# Substitutions in a nanobody against a YraN family protein

Target, a YraN family protein: MVSRLRYFVGYFGELLVSIYLKLKFYNVIKRRFRCKLGEIDLIVSKKRELIFIEVKTSLFGKEVPISHFQCQSIINSSKYFLSKNLDFLDYSVRYDLCFLSLRRRPIYIKNAWIEQW

Starting nanobody: EVQLVESGGGLVQPGGSLRLSCAASGFTVEDDLLSWVRQAPGKGLEWIGRIFPYGYIAYNPSLKSLVTISRDNSKNTLYLQMNSLRAEDTATYYCAKADDWIIDNSPPIGGLDYWGQGTTVTVSS

The two are predicted to dock like this:
Amino acid sequence: MVSRLRYFVGYFGELLVSIYLKLKFYNVIKRRFRCKLGEIDLIVSKKRELIFIEVKTSLFGKEVPISHFQCQSIINSSKYFLSKNLDFLDYSVRYDLCFLSLRRRPIYIKNAWIEQW
Amino acid sequence: EVQLVESGGGLVQPGGSLRLSCAASGFTVEDDLLSWVRQAPGKGLEWIGRIFPYGYIAYNPSLKSLVTISRDNSKNTLYLQMNSLRAEDTATYYCAKADDWIIDNSPPIGGLDYWGQGTTVTVSS
Repeated sequence: MVSRLRYFVGYFGELLVSIYLKLKFYNVIKRRFRCKLGEIDLIVSKKRELIFIEVKTSLFGKEVPISHFQCQSIINSSKYFLSKNLDFLDYSVRYDLCFLSLRRRPIYIKNAWIEQW
Repeated sequence: EVQLVESGGGLVQPGGSLRLSCAASGFTVEDDLLSWVRQAPGKGLEWIGRIFPYGYIAYNPSLKSLVTISRDNSKNTLYLQMNSLRAEDTATYYCAKADDWIIDNSPPIGGLDYWGQGTTVTVSS
């Protein structure tokens, strides 16, 4: 029950972020990219910048923090994505983090981590 | 009205430790993104770290071994613990928050709309 609820909250949170970014004229490249190295919630581009986004959602303000392992998993997955999507090789790469909650205002953080942690 | 008041600065010997406080009013520390930033004399701003809603903390990698950020939600106060202080850690230390929900974590430090007056730390033998 709780895992199903968290899945749907995560899905709708990611959808809302993708809609917001589309309204800000970002190109949504991929949602919920999965590979053997990990998952990436959202991949967007604008002005030759490729942006990999983690969306953390919560119903009641209790949130699992993003870990170093998850950051590294996203970095590894982004490299895999680039190896399969060569048109983006000349793009600059950025990692963003978004917090959504029913009880708190959303927060979106550009450049939340960099590849060379 | 949003207010941030830093305290706990002073003179400390090299190798010493110091805990700075940032008392907040006009908003709930637990619900917001708060940052510690410092400025050495004659130098630019250097971010130290940030505490996010839900307790996630991001540090400047060059300072991560020297500092610990924490908060006390019952006192609506943010803390910066500094250890093994060196002369180059002499600076005015600020806490700050953004008014906007979109924050750029890259240098130069931007998007911080509310700043305290700062507390000065001097590391000297």

Numbering is sequential along each chain, and residues belong to the nanobody unless marked as the target's. Every structure and outcome here was computed, with no measurement of binding.

The site centred on the target's strand from Ile107 to Lys110, which CDR3 joined through backbone hydrogen bonds. Acidic CDR1 residues met the target's Arg104 and Arg105 in the preceding loop, while CDR2 aromatics rested against the target's Ile66, Phe99 and Ile109.

## Pro53 to Trp

Changing Pro53 to Trp left predicted affinity about the same. In CDR2, proline had only grazed target Arg104 and Ile107, whereas tryptophan lay against both and reached target Glu63 and Phe99. Contacts lost at Asp31, Ile102 and Asp104 may have offset this gain. The starting design remained the running best.

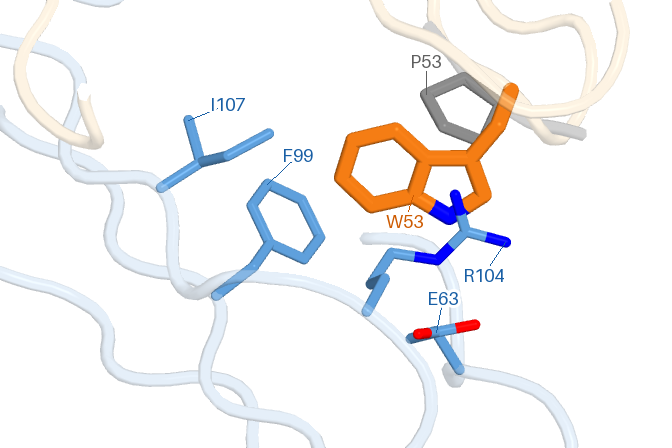
Pro53 to Trp, with the old side chain in gray laid onto the new pose, the new one in orange, and target Glu63, Phe99, Arg104 and Ile107 in blue. The close-ups each come from a single predicted structure, whose polar contacts are dashed; some don't hold up in repeat predictions, and the text doesn't count them.

## Asp32 to Glu and Leu33 to Ile

With Asp32 to Glu and Leu33 to Ile in CDR1, the modelled interface improved, and both were carried forward. The longer acid kept the salt bridge to target Arg105. Ile33 gave up leucine's contact with target Ile109, while Tyr56 gained contacts with target Leu97, Phe99 and Ile109. Better coverage of that hydrophobic patch may explain the result, though neither substitution was tested alone.

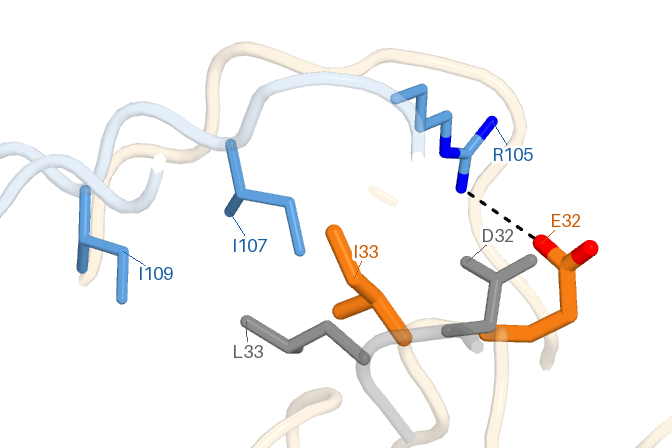
Asp32 to Glu and Leu33 to Ile beside target Arg105, Ile107 and Ile109.

## Ile103 to Val

Predicted affinity was higher with Ile103 to Val, which joined the running best. This CDR3 position kept its backbone hydrogen bonds to target Tyr108 and Lys110 and now nestled against target Ile109. Framework Pro61 also reached target Ile114. Both side chains suit a strand, but the smaller one perhaps fitted more closely.

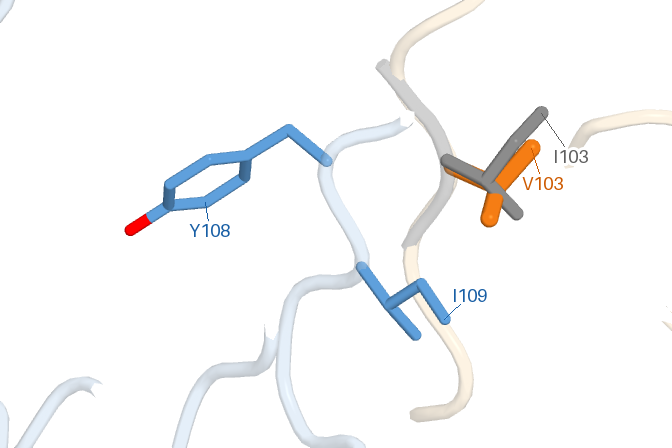
Ile103 to Val beside target Tyr108 and Ile109.

## Tyr54 to Arg, Tyr59 to Ile and Trp101 to Gln

The variant combining Tyr54 to Arg, Tyr59 to Ile and Trp101 to Gln was inferior by the score. In CDR2, Arg54 formed a salt bridge with target Glu63 but brought positive charge near target Arg104, and position 59 stayed peripheral. In CDR3, Gln101 kept its backbone hydrogen bond but lost tryptophan's packing, including against target Tyr20 and Pro106. Repulsion may have contributed, though the effects could not be separated.

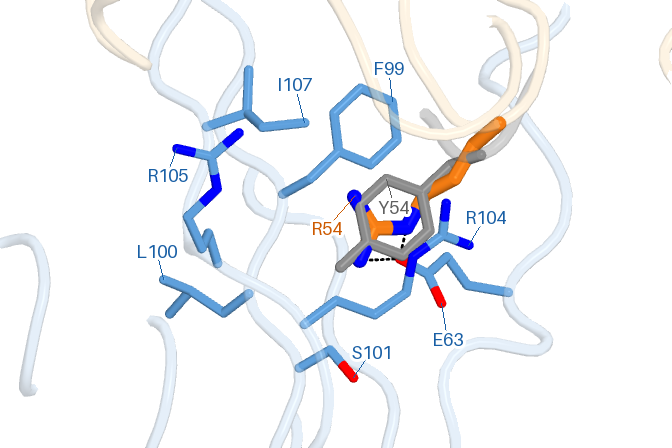
Tyr54 to Arg among target residues including Glu63, Phe99 and Arg104.

## Gly55 to Ser and Asp100 to Pro

Gly55 to Ser in CDR2, together with Asp100 to Pro in CDR3, gave much lower predicted affinity. Both positions only brushed the target before and after, so contacts did not explain the drop. Replacing glycine and introducing proline both restrict the backbone, which could have strained either loop.

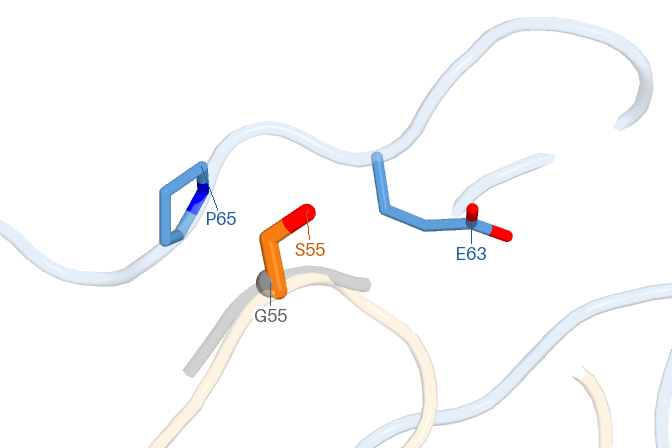
Gly55 to Ser near target Glu63 and Pro65.

## Glu32 to Arg, Asn105 to Asp and Ser106 to Lys

The modelled interface deteriorated sharply with Glu32 to Arg, Asn105 to Asp and Ser106 to Lys. Previously, Glu32 had paired with target Arg105, and the two CDR3 residues had touched target Asn111. The variant could not be placed reliably, so its contacts were unknown. Reversing a charge opposite arginine was one plausible cause.

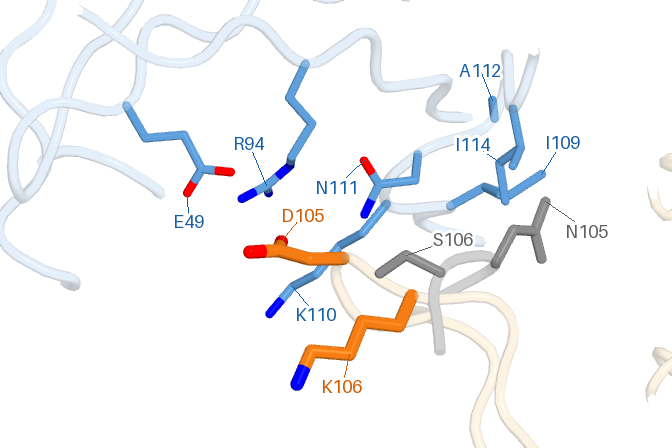
Asn105 to Asp and Ser106 to Lys, laid onto the earlier pose near target Lys110, Asn111 and Ala112.

## Pro107 to Gly and Ile109 to Tyr

Pro107 to Gly and Ile109 to Tyr lowered predicted affinity. Neither CDR3 position held a steady target contact in either form, yet Val103 lost its packing against target Ile109, and Ser106 its hydrogen bond to target Asn111. The substitutions may have acted indirectly through loop shape.

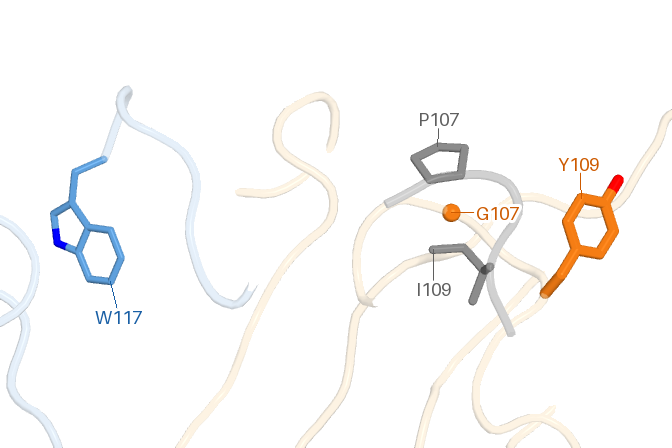
Pro107 to Gly and Ile109 to Tyr, with target Trp117.

## Asn105 to Asp

On its own, Asn105 to Asp was far inferior by the score. Asparagine had rested against target Asn111 and shared a backbone hydrogen bond with target Lys110; with aspartate, no dependable pose emerged. As the two are similar in size, the added charge or lost amide donor was probably responsible. This substitution could also account for the earlier triple variant's decline.

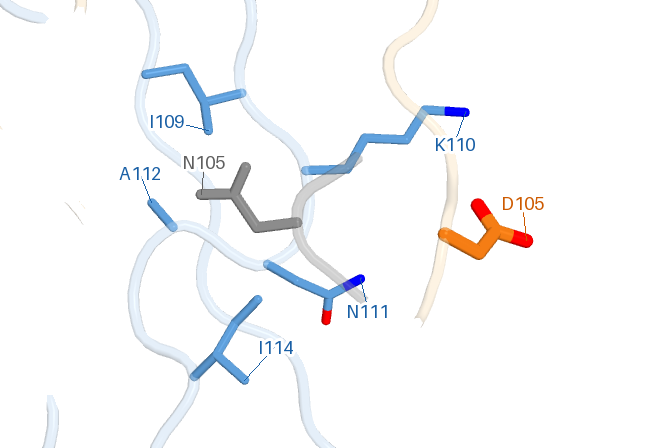
Asn105 to Asp, laid onto the earlier pose near target Lys110 and Asn111.

## Gly55 to Leu, Trp101 to Gly and Ser106 to Tyr

Together, Gly55 to Leu, Trp101 to Gly and Ser106 to Tyr were superior by the score, and all three entered the running best. Tyr106 traded serine's hydrogen bond for broad packing across target Asn111, Ala112, Trp113 and Ile114. Gly101 lost tryptophan's packing but kept the backbone hydrogen bond to target Tyr108, while Leu55 made no lasting contact. The new aromatic surface may have outweighed the one removed, although no substitution was isolated.

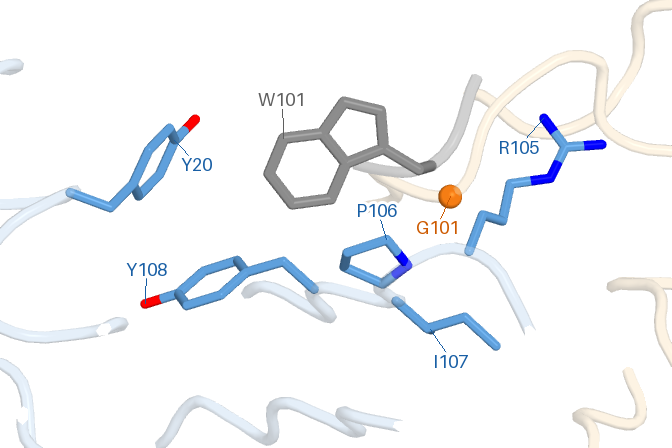
Trp101 to Gly near target Tyr20, Pro106, Ile107 and Tyr108.

## Asp100 to Glu, Val103 to Gly and Tyr106 to Ala

Predicted affinity was far lower after Asp100 to Glu, Val103 to Gly and Tyr106 to Ala. Asp100 had hardly met the target, but Val103 had paired with its strand and Tyr106 had covered the following loop. The new pose was too uncertain to interpret. Stripping back both side chains, and adding glycine's flexibility, plausibly undermined the CDR3 contact.

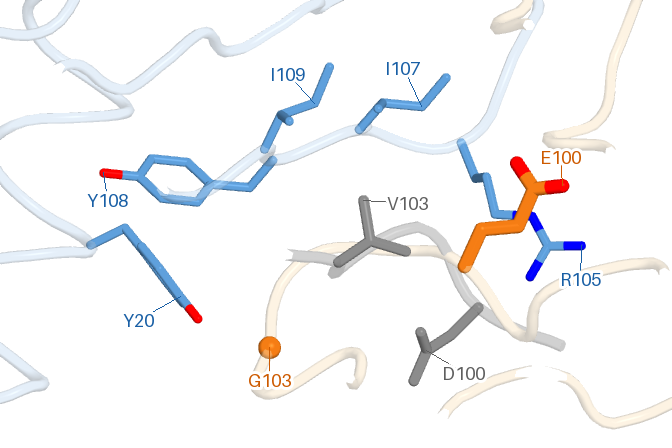
Val103 to Gly and Asp100 to Glu, laid onto the earlier pose near target Arg105, Tyr108 and Ile109.

## Leu55 to Gly and Gly110 to Ala

With Leu55 to Gly and Gly110 to Ala, the modelled interface deteriorated greatly. Neither position had held a steady contact, and afterwards Gly55 merely skimmed target Glu63. However, neighbouring Phe52, Pro53 and Tyr54 lost contacts with target Ile107, Arg104 and Glu63, respectively, suggesting that CDR2 sat less snugly.

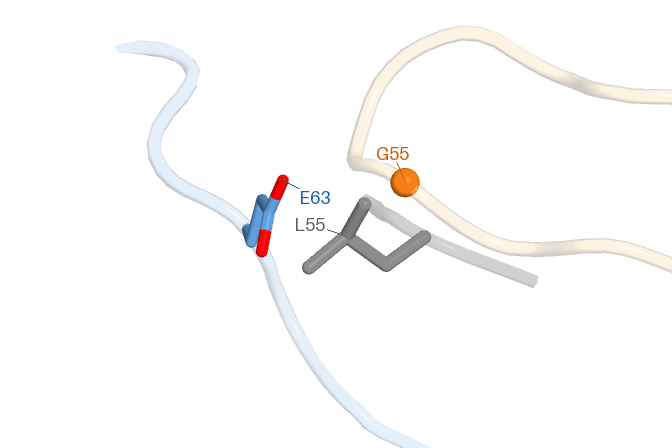
Leu55 to Gly near target Glu63.

## Phe52 to Trp, Pro53 to Leu and Tyr106 to Leu

A variant carrying Phe52 to Trp, Pro53 to Leu and Tyr106 to Leu had much lower predicted affinity. Trp52 gained target Glu63 and Phe99 but lost target Ile109, and Leu53 exchanged target Ile107 for target Glu63. Of the loop that tyrosine had covered, Leu106 retained only target Asn111. Either this smaller footprint or the rearranged CDR2 could have been costly.

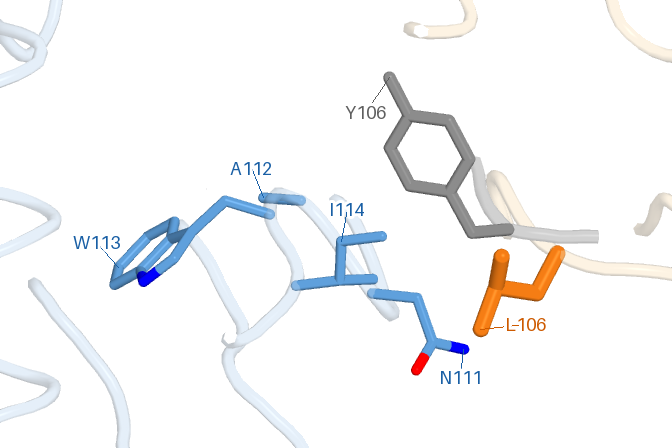
Tyr106 to Leu beside target Asn111, Ala112, Trp113 and Ile114.

## Glu30 to Ala, Glu32 to Gln and Gly101 to Leu

The combination of Glu30 to Ala, Glu32 to Gln and Gly101 to Leu was far inferior by the score. Neutralizing the two CDR1 acids removed their salt bridges to target Arg104 and Arg105. Leu101 added packing against target Arg105, but this apparently could not compensate for the lost charge pairing and reduced CDR2 contact.

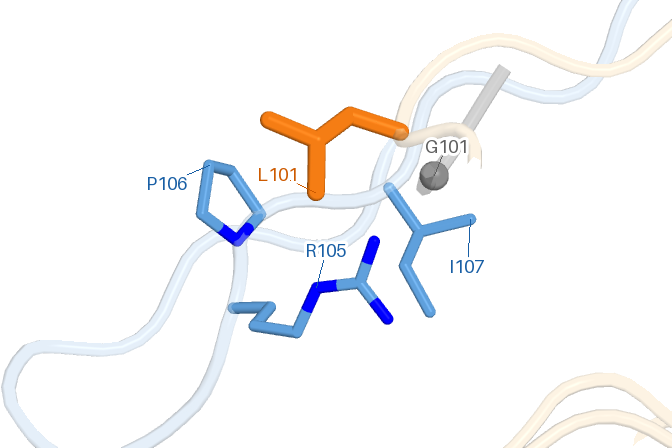
Gly101 to Leu near target Arg105, Pro106 and Ile107.

## Phe52 to Leu

Changing Phe52 to Leu lowered predicted affinity. Phenylalanine had spanned target Ile107 and Ile109, whereas leucine reached only the latter, and Tyr56 lost touch with target Ile66. Hydrophobicity alone seemed insufficient without the ring's shape and reach.

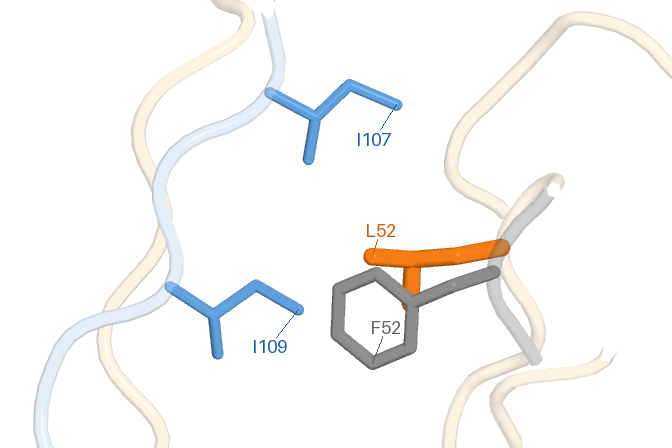
Phe52 to Leu beside target Ile107 and Ile109.

## Gly110 to Ala

The modelled interface deteriorated with Gly110 to Ala alone. This CDR3 position stayed off the target, but nearby contacts shifted, and Tyr106 lost target Ala112. Glycine may permit a loop shape that alanine disfavors. The decline was smaller than when Leu55 to Gly accompanied it, suggesting that Leu55 also mattered.

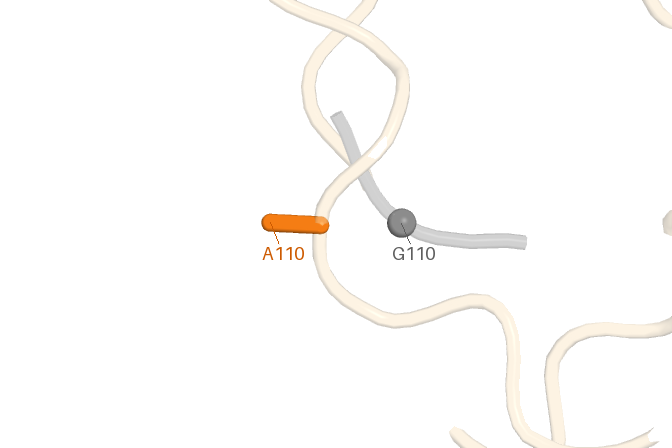
Gly110 to Ala, with no target residue close enough to draw.

## The best design and what the target favors

Best design overall: EVQLVESGGGLVQPGGSLRLSCAASGFTVEDEILSWVRQAPGKGLEWIGRIFPYLYIAYNPSLKSLVTISRDNSKNTLYLQMNSLRAEDTATYYCAKADDGIVDNYPPIGGLDYWGQGTTVTVSS

It carried Asp32 to Glu, Leu33 to Ile, Gly55 to Leu, Trp101 to Gly, Ile103 to Val and Ser106 to Tyr. Its predicted affinity was far higher than the starting design's, with moderate confidence in the modelled interface.

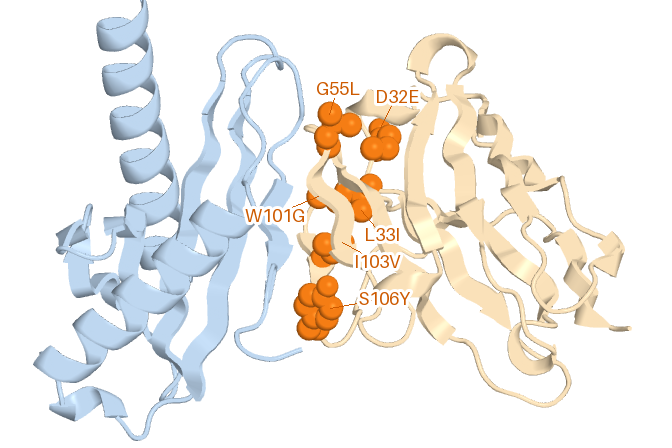
The final complex, with the target in pale blue, the nanobody in pale orange and side chains that differ from the start as orange spheres.

The predictions favored a CDR3 that paired with the target's strand through the backbone at positions 101, 103 and 105. Compact valine suited 103, neutral asparagine suited 105, and the best design placed a broad aromatic at 106 while needing no side chain at 101. They also favored CDR1 acids at 30 to 32 facing the target's arginines, and the rings of Phe52, Tyr54 and Tyr56 over its hydrophobic patch.

The clearest choices to avoid, each predicted to weaken binding alone, were aspartate at 105, leucine at 52 and alanine at 110. Combined variants argued more tentatively against removing the CDR1 acids, putting positive charge at 32 or 54, trimming Val103 or Tyr106, and disturbing residues such as Leu55 and Pro107 that may shape the loops.